Recognition of a bacterial 2'-5' RNA ligase by a minibinder

The target was a 2'-5' RNA ligase from Lactobacillaceae, or possibly one domain of it, and the binder was a 68-residue minibinder.

Target sequence: MERSILIFPEFDNIKLVQEIRQKYDSLYMHIRPHISLVFPFKSTLQNSLIFDVLCKTSQNMSSFSIDISRVSGDYKNGYVWLEIGKNERDIRELHRRLYDNELFSSYELKSKKYIPHITVAQGLQRERAFSLAKELNKRGNSITAKVKSISVEEILANGDSKEIFSKKLITSR

Starting binder: DDDEAIFYERLDDGRTRIQEVYRSRSSSRDSDGRPRYRYRYYDYYVDADGNRYGFKFRYSDSDFDFFD

Computed backbone of the complex, before any changes:
Amino acid sequence: MERSILIFPEFDNIKLVQEIRQKYDSLYMHIRPHISLVFPFKSTLQNSLIFDVLCKTSQNMSSFSIDISRVSGDYKNGYVWLEIGKNERDIRELHRRLYDNELFSSYELKSKKYIPHITVAQGLQRERAFSLAKELNKRGNSITAKVKSISVEEILANGDSKEIFSKKLITSR
Amino acid sequence: DDDEAIFYERLDDGRTRIQEVYRSRSSSRDSDGRPRYRYRYYDYYVDADGNRYGFKFRYSDSDFDFFD
């Protein structure tokens, strides 16, 4: 089965994100706005093993707030995304810890730098992607959210995200 | 502090079965010196209106498979 590990942020106003995704992201109907931590992999790993790793890798991490630093993307490949600003280091740390774990380390593609982000467009021609990113940057945004959990999904044959479980982060005191 | 997870299972009748899992570390260790855990499970159903009902509690010291 194909699975991934990701964050579903709890947005203050999700409509700001969904309005963009509805126009430009073919995954709009398949999955909620998200930040990937471990990219899709095929595995028979039991959920209890994945849960144990999530507990270990998030052990000292409390829930945290995020915002968007800028709109960017991989324009050559038709992607536009919201780069995470506030507390993006916590997301980088989770990503690093997960791939450093022996359960996932063999799945890591080490050829690219990891940029915490929320995809809002894909499948665009390069110039369209660049123009969209410029337009969204000019409009500005007030997108804010909280990260309270780490989720595991199964990706179904039709592309749908089946959310299997989530491990909660500790609430700050 | 316990580790917490939530598991979801959509049922054929439109309800969702929820299993909240809390994992605590035991003060004892197994014969190999590895940590021992106790799992507590709170199962319930959520209907289309969001009502929660059918609460059931259980625990296990050795169960790794959720929604068993």
């Amino acid at each position: 089965m194909e699975r991934s590990i990701l964050i579903f942020p709890e947005f203050d106003n999700i409509k700001l994100v969904q309005e963009i995704r509805q126009k430009y992201d073919s995954l709009y109907m398949h999955i909620r706005p998200h930040i990937s931590l471990v990219f899709p992999f095929k595995s028979t790993l039991q959920n209890s093993l994945i849960f144990d790793v999530l507990c270990k890798t998030s052990q000292n991490m409390s829930s945290f707030s995020i915002d968007i630093s800028r709109v960017s993307g991989d324009y050559k490949n038709g992607y536009v995304w919201l780069e995470i600003g506030k507390n993006e280091r916590d997301i980088r740390e989770l990503h690093r810890r997960l791939y450093d774990n022996e359960l996932f380390s063999s799945y890591e593609l080490k050829s690219k730098k990891y940029i915490p982000h929320i995809t809002v467009a894909q499948g665009l021609q390069r110039e369209r992607a660049f123009s969209l990113a410029k337009e969204l940057n000019k409009r500005g945004n007030s997108i804010t959210a909280k990260v309270k959990s780490i989720s595991v999904e199964e990706i179904l044959a039709n592309g749908d995200s089946k959310e299997i479980f989530s491990k909660k982060l500790i609430t700050s005191r | 502090d316990d580790d917490e997870a939530i598991f979801y299972e959509r049922l054929d009748d439109g309800r969702t079965r929820i299993q909240e899992v809390y994992r605590s570390r035991s003060s004892s260790r197994d014969s190999d010196g590895r940590p021992r855990y106790r799992y507590r499970y709170y199962d319930y159903y959520v209907d289309a209106d969001g009502n929660r009902y059918g609460f059931k509690f259980r625990y296990s010291d050795s169960d790794f498979d959720f929604f068993d």

The target's site comprised a helical face (Asn47, Ser48, Phe51, Asp52 and Cys55) and a strand running from Lys162 to Lys168. Every structure and binding effect described here was computed rather than measured. Each mutant was made from the running best and compared with it.

The first mutant changed threonine 16 to tyrosine, tyrosine 42 to lysine and tyrosine 44 to phenylalanine. The predicted consequence was essentially preserved binding. These positions, on the binder's second and third strands, made no steady target contact before or after, and the edits were dropped.

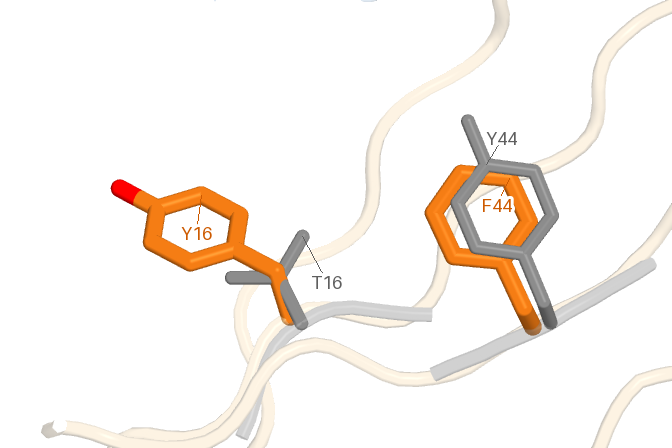
Threonine 16 to tyrosine and tyrosine 44 to phenylalanine, with old side chains gray and new ones orange; target residues, blue in the close-ups, are too distant to appear. Throughout, dashed lines are the polar contacts of just the one model drawn; the discussion ignores those that don't recur across predictions.

With phenylalanine 7 changed to tyrosine and arginine 23 to isoleucine, the modelled binder performed far worse than the running best. Phe7, on the first strand, had packed against the target's Asn47 and Phe165. Arg23, on the second, had lain against its Phe51 and Cys55 and formed a salt bridge with Asp52. The mutant could not be placed reliably and was discarded. Burying a hydroxyl or losing the salt bridge could each have been responsible.

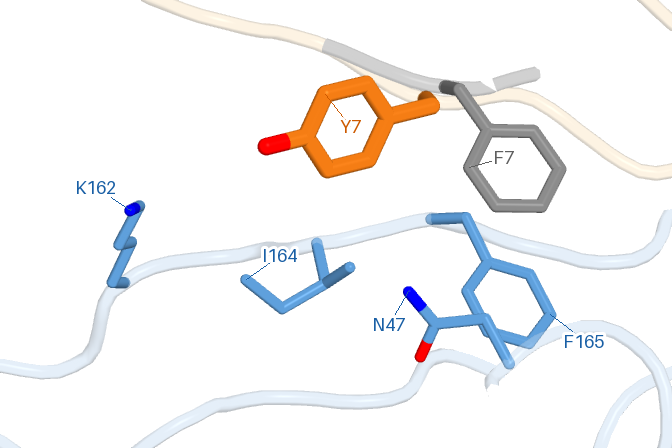
Phenylalanine 7 to tyrosine, overlaid on the earlier pose, with target Asn47, Lys162, Ile164 and Phe165.

A mutant combining glutamate 4 to lysine, arginine 23 to glutamate and phenylalanine 66 to aspartate was predicted to be much weaker. No dependable pose emerged, and it was set aside. Glu4 had packed against the target's Lys168 and hydrogen-bonded to it through the backbone, while Phe66, in a loop, had covered the target's Asn47, Ser48 and Phe51. The edits would have brought like charges to Lys168 and Asp52 and replaced a packing ring with an acid, all plausible penalties.

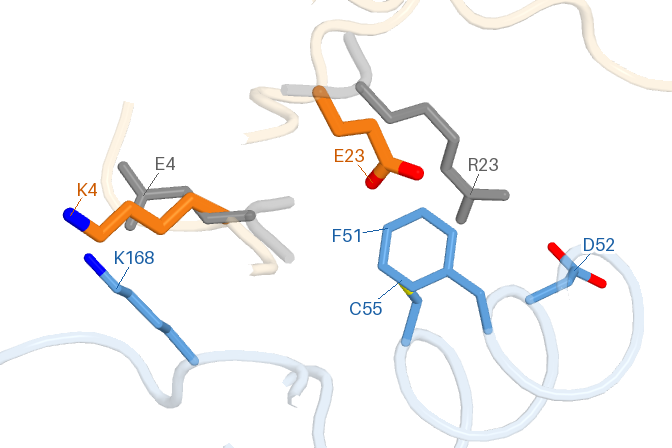
Arginine 23 to glutamate and glutamate 4 to lysine, overlaid on the earlier pose, with target Phe51, Asp52, Cys55 and Lys168.

Changing arginine 10 to tyrosine gave a mutant expected to bind more tightly. The arginine, on the first strand, had found no steady partner. Tyrosine packed against the target's Lys162 and hydrogen-bonded to the backbone of Glu163, and the binder's Tyr8 now also packed against Glu163. An uncharged ring with a polar tip probably suited both the lysine's hydrocarbon stem and the nearby backbone. This became the running best.

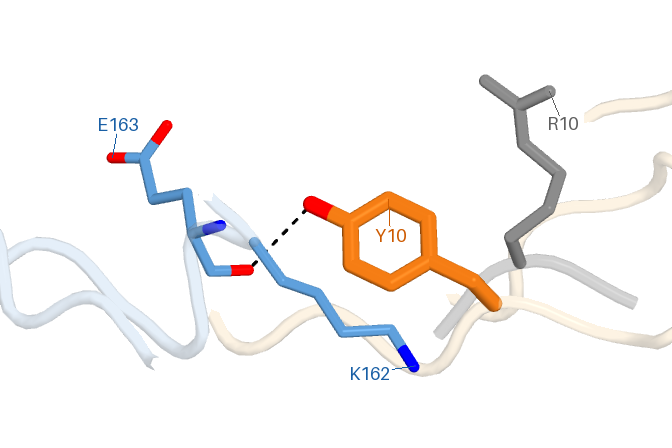
Arginine 10 to tyrosine, with target Lys162 and Glu163.

For isoleucine 6 to valine, tyrosine 8 to tryptophan and tyrosine 37 to phenylalanine, the computation gave much weaker binding. First-strand positions 6 and 8 kept their backbone hydrogen bonds to the target's Ser166 and Ile164, but valine lacked isoleucine's packing on Lys168. Tryptophan stayed on the target's Phe165 while trading Glu163 for Ser166, and the binder's Tyr10 lost its hydrogen bond. Position 37, on the third strand, only grazed the target's Asp52 either way. The bulky indole may have disturbed the fit, and the mutant was dropped.

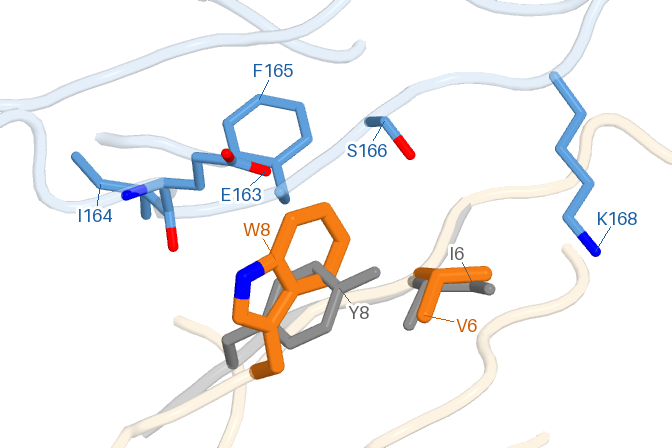
Tyrosine 8 to tryptophan and isoleucine 6 to valine, with target Glu163 through Ser166 and Lys168.

Isoleucine 6 to valine was then paired with tyrosine 8 to phenylalanine. The predicted outcome was a gain of affinity. Valine again kept only the backbone bond to the target's Ser166, and phenylalanine retained tyrosine's packing on Glu163 and Phe165 and its backbone bond to Ile164. The contacts did not explain the gain, but they showed that the hydroxyl was dispensable, and valine alone was unlikely to have caused the preceding loss. Both edits were carried forward.

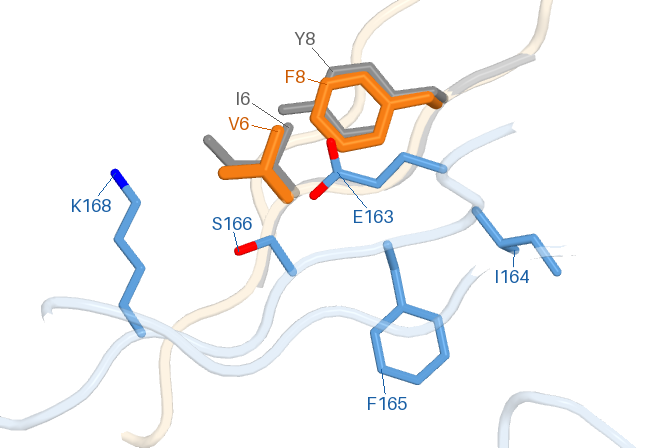
Tyrosine 8 to phenylalanine and isoleucine 6 to valine, with target Glu163 through Ser166 and Lys168.

Changing aspartate 3 to tyrosine, glutamate 4 to alanine and valine 6 to leucine greatly weakened predicted binding. Asp3 had rested on the target's Cys55, and Glu4 by now formed a salt bridge with Lys168. Alanine could not supply that charge, and leucine favors a strand less than valine does. With no credible pose, the cause remained uncertain, and none of the edits was kept.

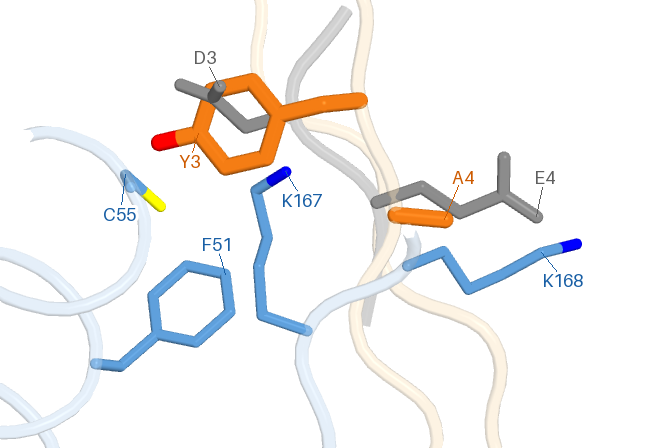
Aspartate 3 to tyrosine and glutamate 4 to alanine, with target Phe51, Cys55, Lys167 and Lys168.

The mutant with tyrosine 10 to glutamate, tyrosine 37 to arginine and phenylalanine 66 to leucine fared far worse in the model. None of the new residues held a steady contact. Position 10 left the target's Lys162 and Glu163, position 37 no longer brushed Asp52, and position 66 left Ser48 and Phe51. The binder's Arg25 also came near the like-charged Lys167 of the target. Lost aromatic packing was a likely contributor, and the mutant was discarded.

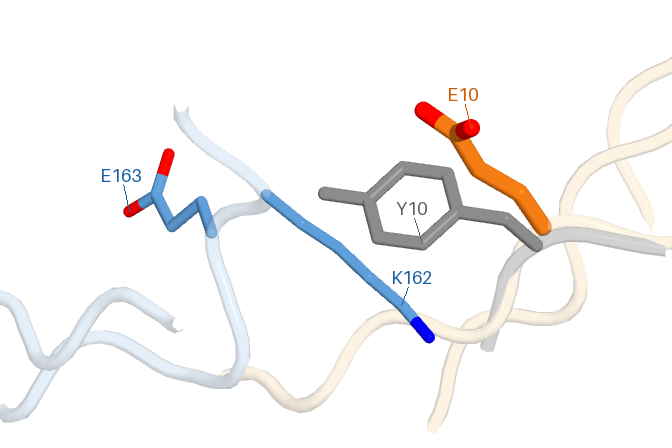
Tyrosine 10 to glutamate, with target Lys162 and Glu163.

Aspartate 3 to asparagine with phenylalanine 7 to arginine was computed to be much weaker than the running best. The old residues had touched the target's Cys55 and Phe165, respectively, and the mutant had no trustworthy pose. A charge probably sat poorly against Phe165, although the edit at position 3 could not be excluded. Neither was retained.

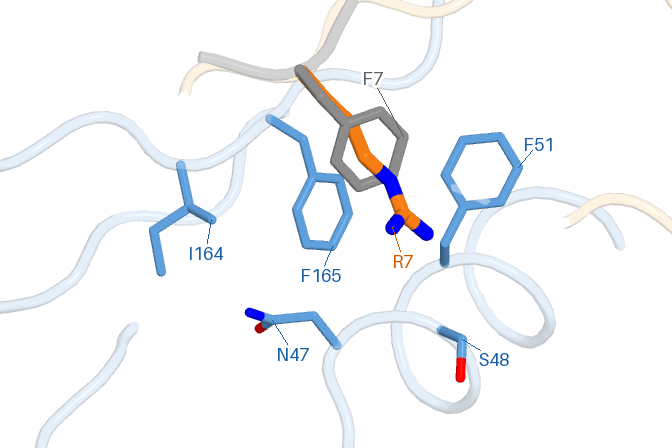
Phenylalanine 7 to arginine, with target Asn47, Ser48, Phe51, Ile164 and Phe165.

A mutant carrying tyrosine 37 to phenylalanine, alanine 48 to arginine and phenylalanine 66 to tyrosine was predicted to bind more tightly. Tyr66 shifted from the target's Ser48 and Phe51 to Asn47, packing against it and forming a hydrogen bond, as suits a hydroxyl-bearing ring beside an amide. The binder's Phe37 and loop residue Arg48 made no steady contact, and its Arg23 stopped packing on Phe51. The new bond may have helped, but no edit was tested alone. All three entered the running best.

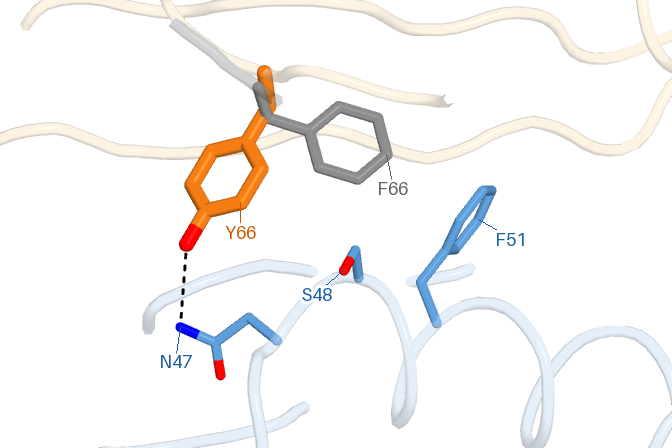
Phenylalanine 66 to tyrosine, with target Asn47, Ser48 and Phe51.

For tyrosine 10 to leucine, the calculation returned much weaker binding. The packing on the target's Lys162 and Glu163 vanished along with the hydrogen bond, and the binder's Phe7 lost contact with Phe51. Like arginine and glutamate, leucine found no steady hold here, suggesting that the position needed tyrosine's ring, reach or hydroxyl more than hydrophobicity as such. Tyrosine stayed.

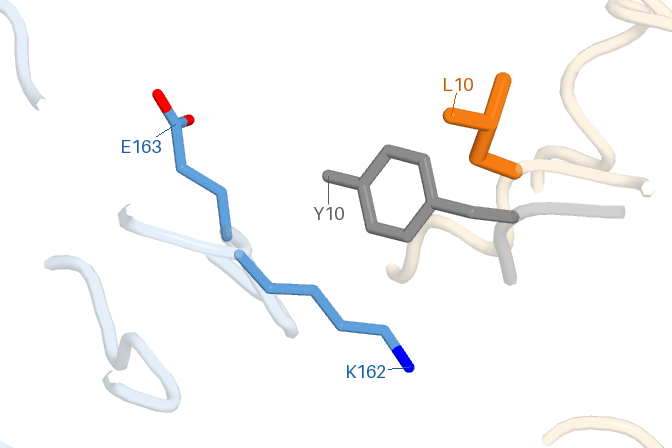
Tyrosine 10 to leucine, with target Lys162 and Glu163.

For isoleucine 18 to valine with proline 35 to isoleucine, the prediction was little change in affinity. Neither position, on the second strand and in a loop respectively, engaged the target before or after. The binder's Arg23 regained the target's Phe51, and its Arg25 packed against Ile170 but approached the positive Lys167. These shifts may have offset one another, and the edits were not kept.

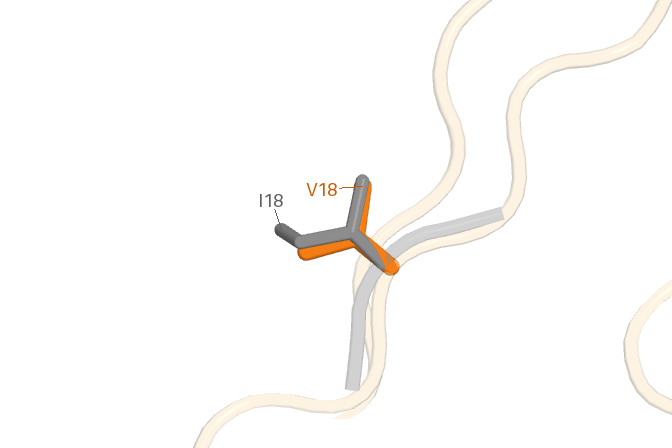
Isoleucine 18 to valine, with no target residue near enough to draw.

The loop edits serine 26 to leucine and phenylalanine 67 to valine left predicted binding about the same. Neither old residue had a steady target contact. Leu26 remained clear and Val67 skimmed the target's Asn47, while the binder's Tyr66 lost its bond and packing there, which suggested that this contact was not essential. The running best stood.

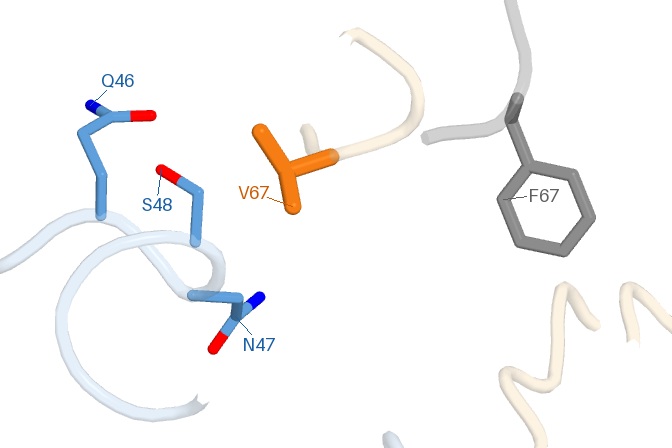
Phenylalanine 67 to valine, with the old binder overlaid on the new pose beside target Gln46, Asn47 and Ser48.

With aspartate 2 changed to glutamate, the modelled mutant performed on par with the running best. This loop position kept its charge and stayed free of steady target contact. The edit was not adopted.

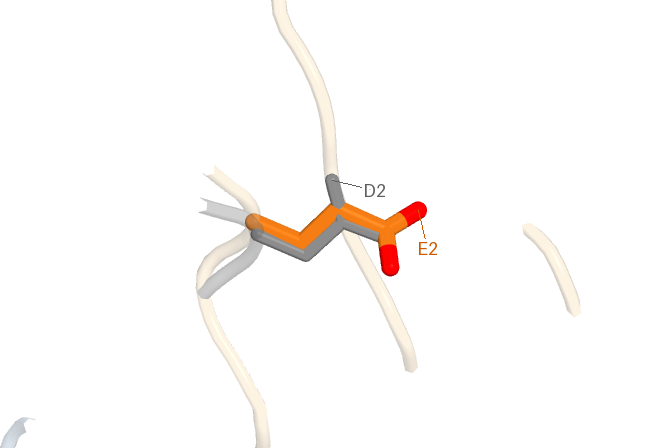
Aspartate 2 to glutamate, with no target residue in range.

Glutamate 9 to aspartate, phenylalanine 64 to alanine and phenylalanine 67 to valine together came out weaker in the prediction. The loop's Phe64 had packed against the target's Ser48 and Phe51, whereas alanine scarcely reached Ser48. The binder's Tyr66 moved onto that patch, abandoning Asn47, which Val67 grazed. First-strand position 9 had no steady contact in either form. Since Val67 had been tolerated earlier, losing the Phe64 ring seemed the likeliest cause. The mutant was dropped.

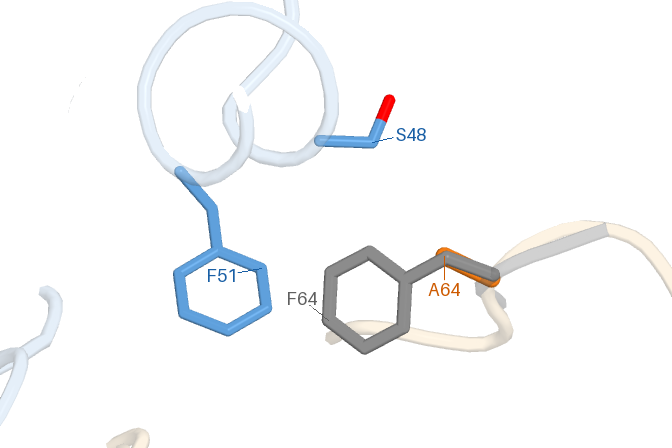
Phenylalanine 64 to alanine, with target Ser48 and Phe51.

Changing aspartate 63 to leucine gave a mutant expected to bind less tightly. The aspartate, in a loop, had no steady target contact, and leucine packed against the target's Ser48. However, the binder's Glu4 lost its salt bridge to Lys168, and its Tyr66 lost hold of Asn47. The added packing apparently cost more elsewhere than it gained, and the edit was not kept.

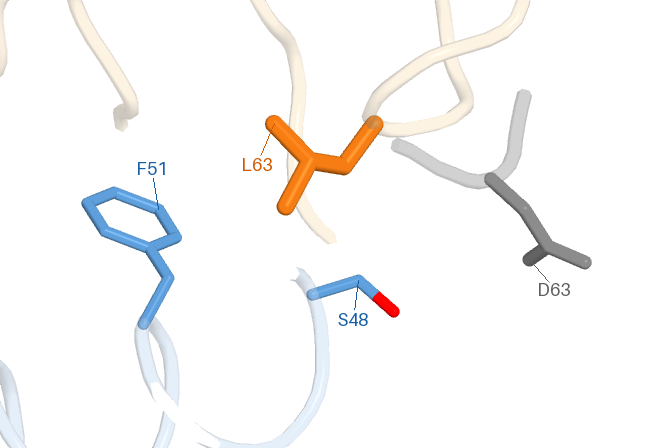
Aspartate 63 to leucine, with the old binder overlaid on the new pose beside target Ser48 and Phe51.

The best design overall carried Val6, Phe8, Tyr10, Phe37, Arg48 and Tyr66. Its interface was modelled with confidence, and it was predicted to bind far better than the start.

Final binder: DDDEAVFFEYLDDGRTRIQEVYRSRSSSRDSDGRPRFRYRYYDYYVDRDGNRYGFKFRYSDSDFDYFD

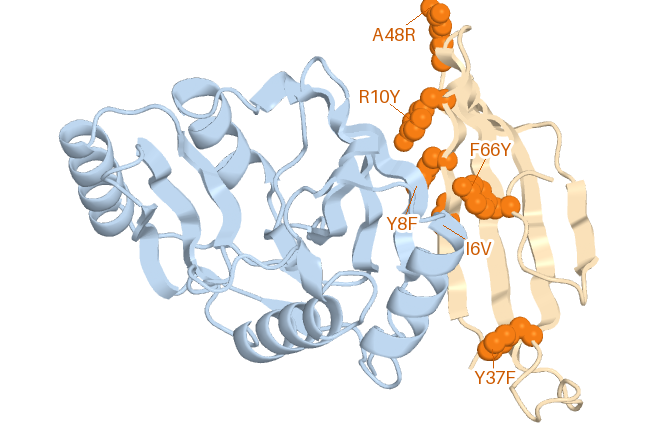
The final complex, with the target pale blue, the binder pale orange and side chains that differ from the start as orange spheres.

For this target, the predictions favored a binder strand paired through the backbone of positions 4, 6 and 8 with the target's Lys168, Ser166 and Ile164. Along it they favored aspartate 3 against Cys55 and Lys167, glutamate 4 opposite Lys168, alanine 5 against Phe51, a β-branched residue at 6, and phenylalanines 7 and 8 against Phe165. The clearest preference, established by single edits, was tyrosine 10 beside Lys162 and Glu163. On the target's helical face, they favored arginine 23 opposite Asp52, phenylalanine 64 over Ser48 and Phe51, and, less certainly, tyrosine 66 near Asn47.

The predictions disfavored leucine at binder positions 10 and 63. On the weaker evidence of combined edits, they also disfavored tryptophan at 8, polar or charged groups at 7, removal or reversal of the charges at 4 and 23, and loss of the rings at 64 and 66. Mutants edited only at positions clear of the target mostly left predicted binding unchanged.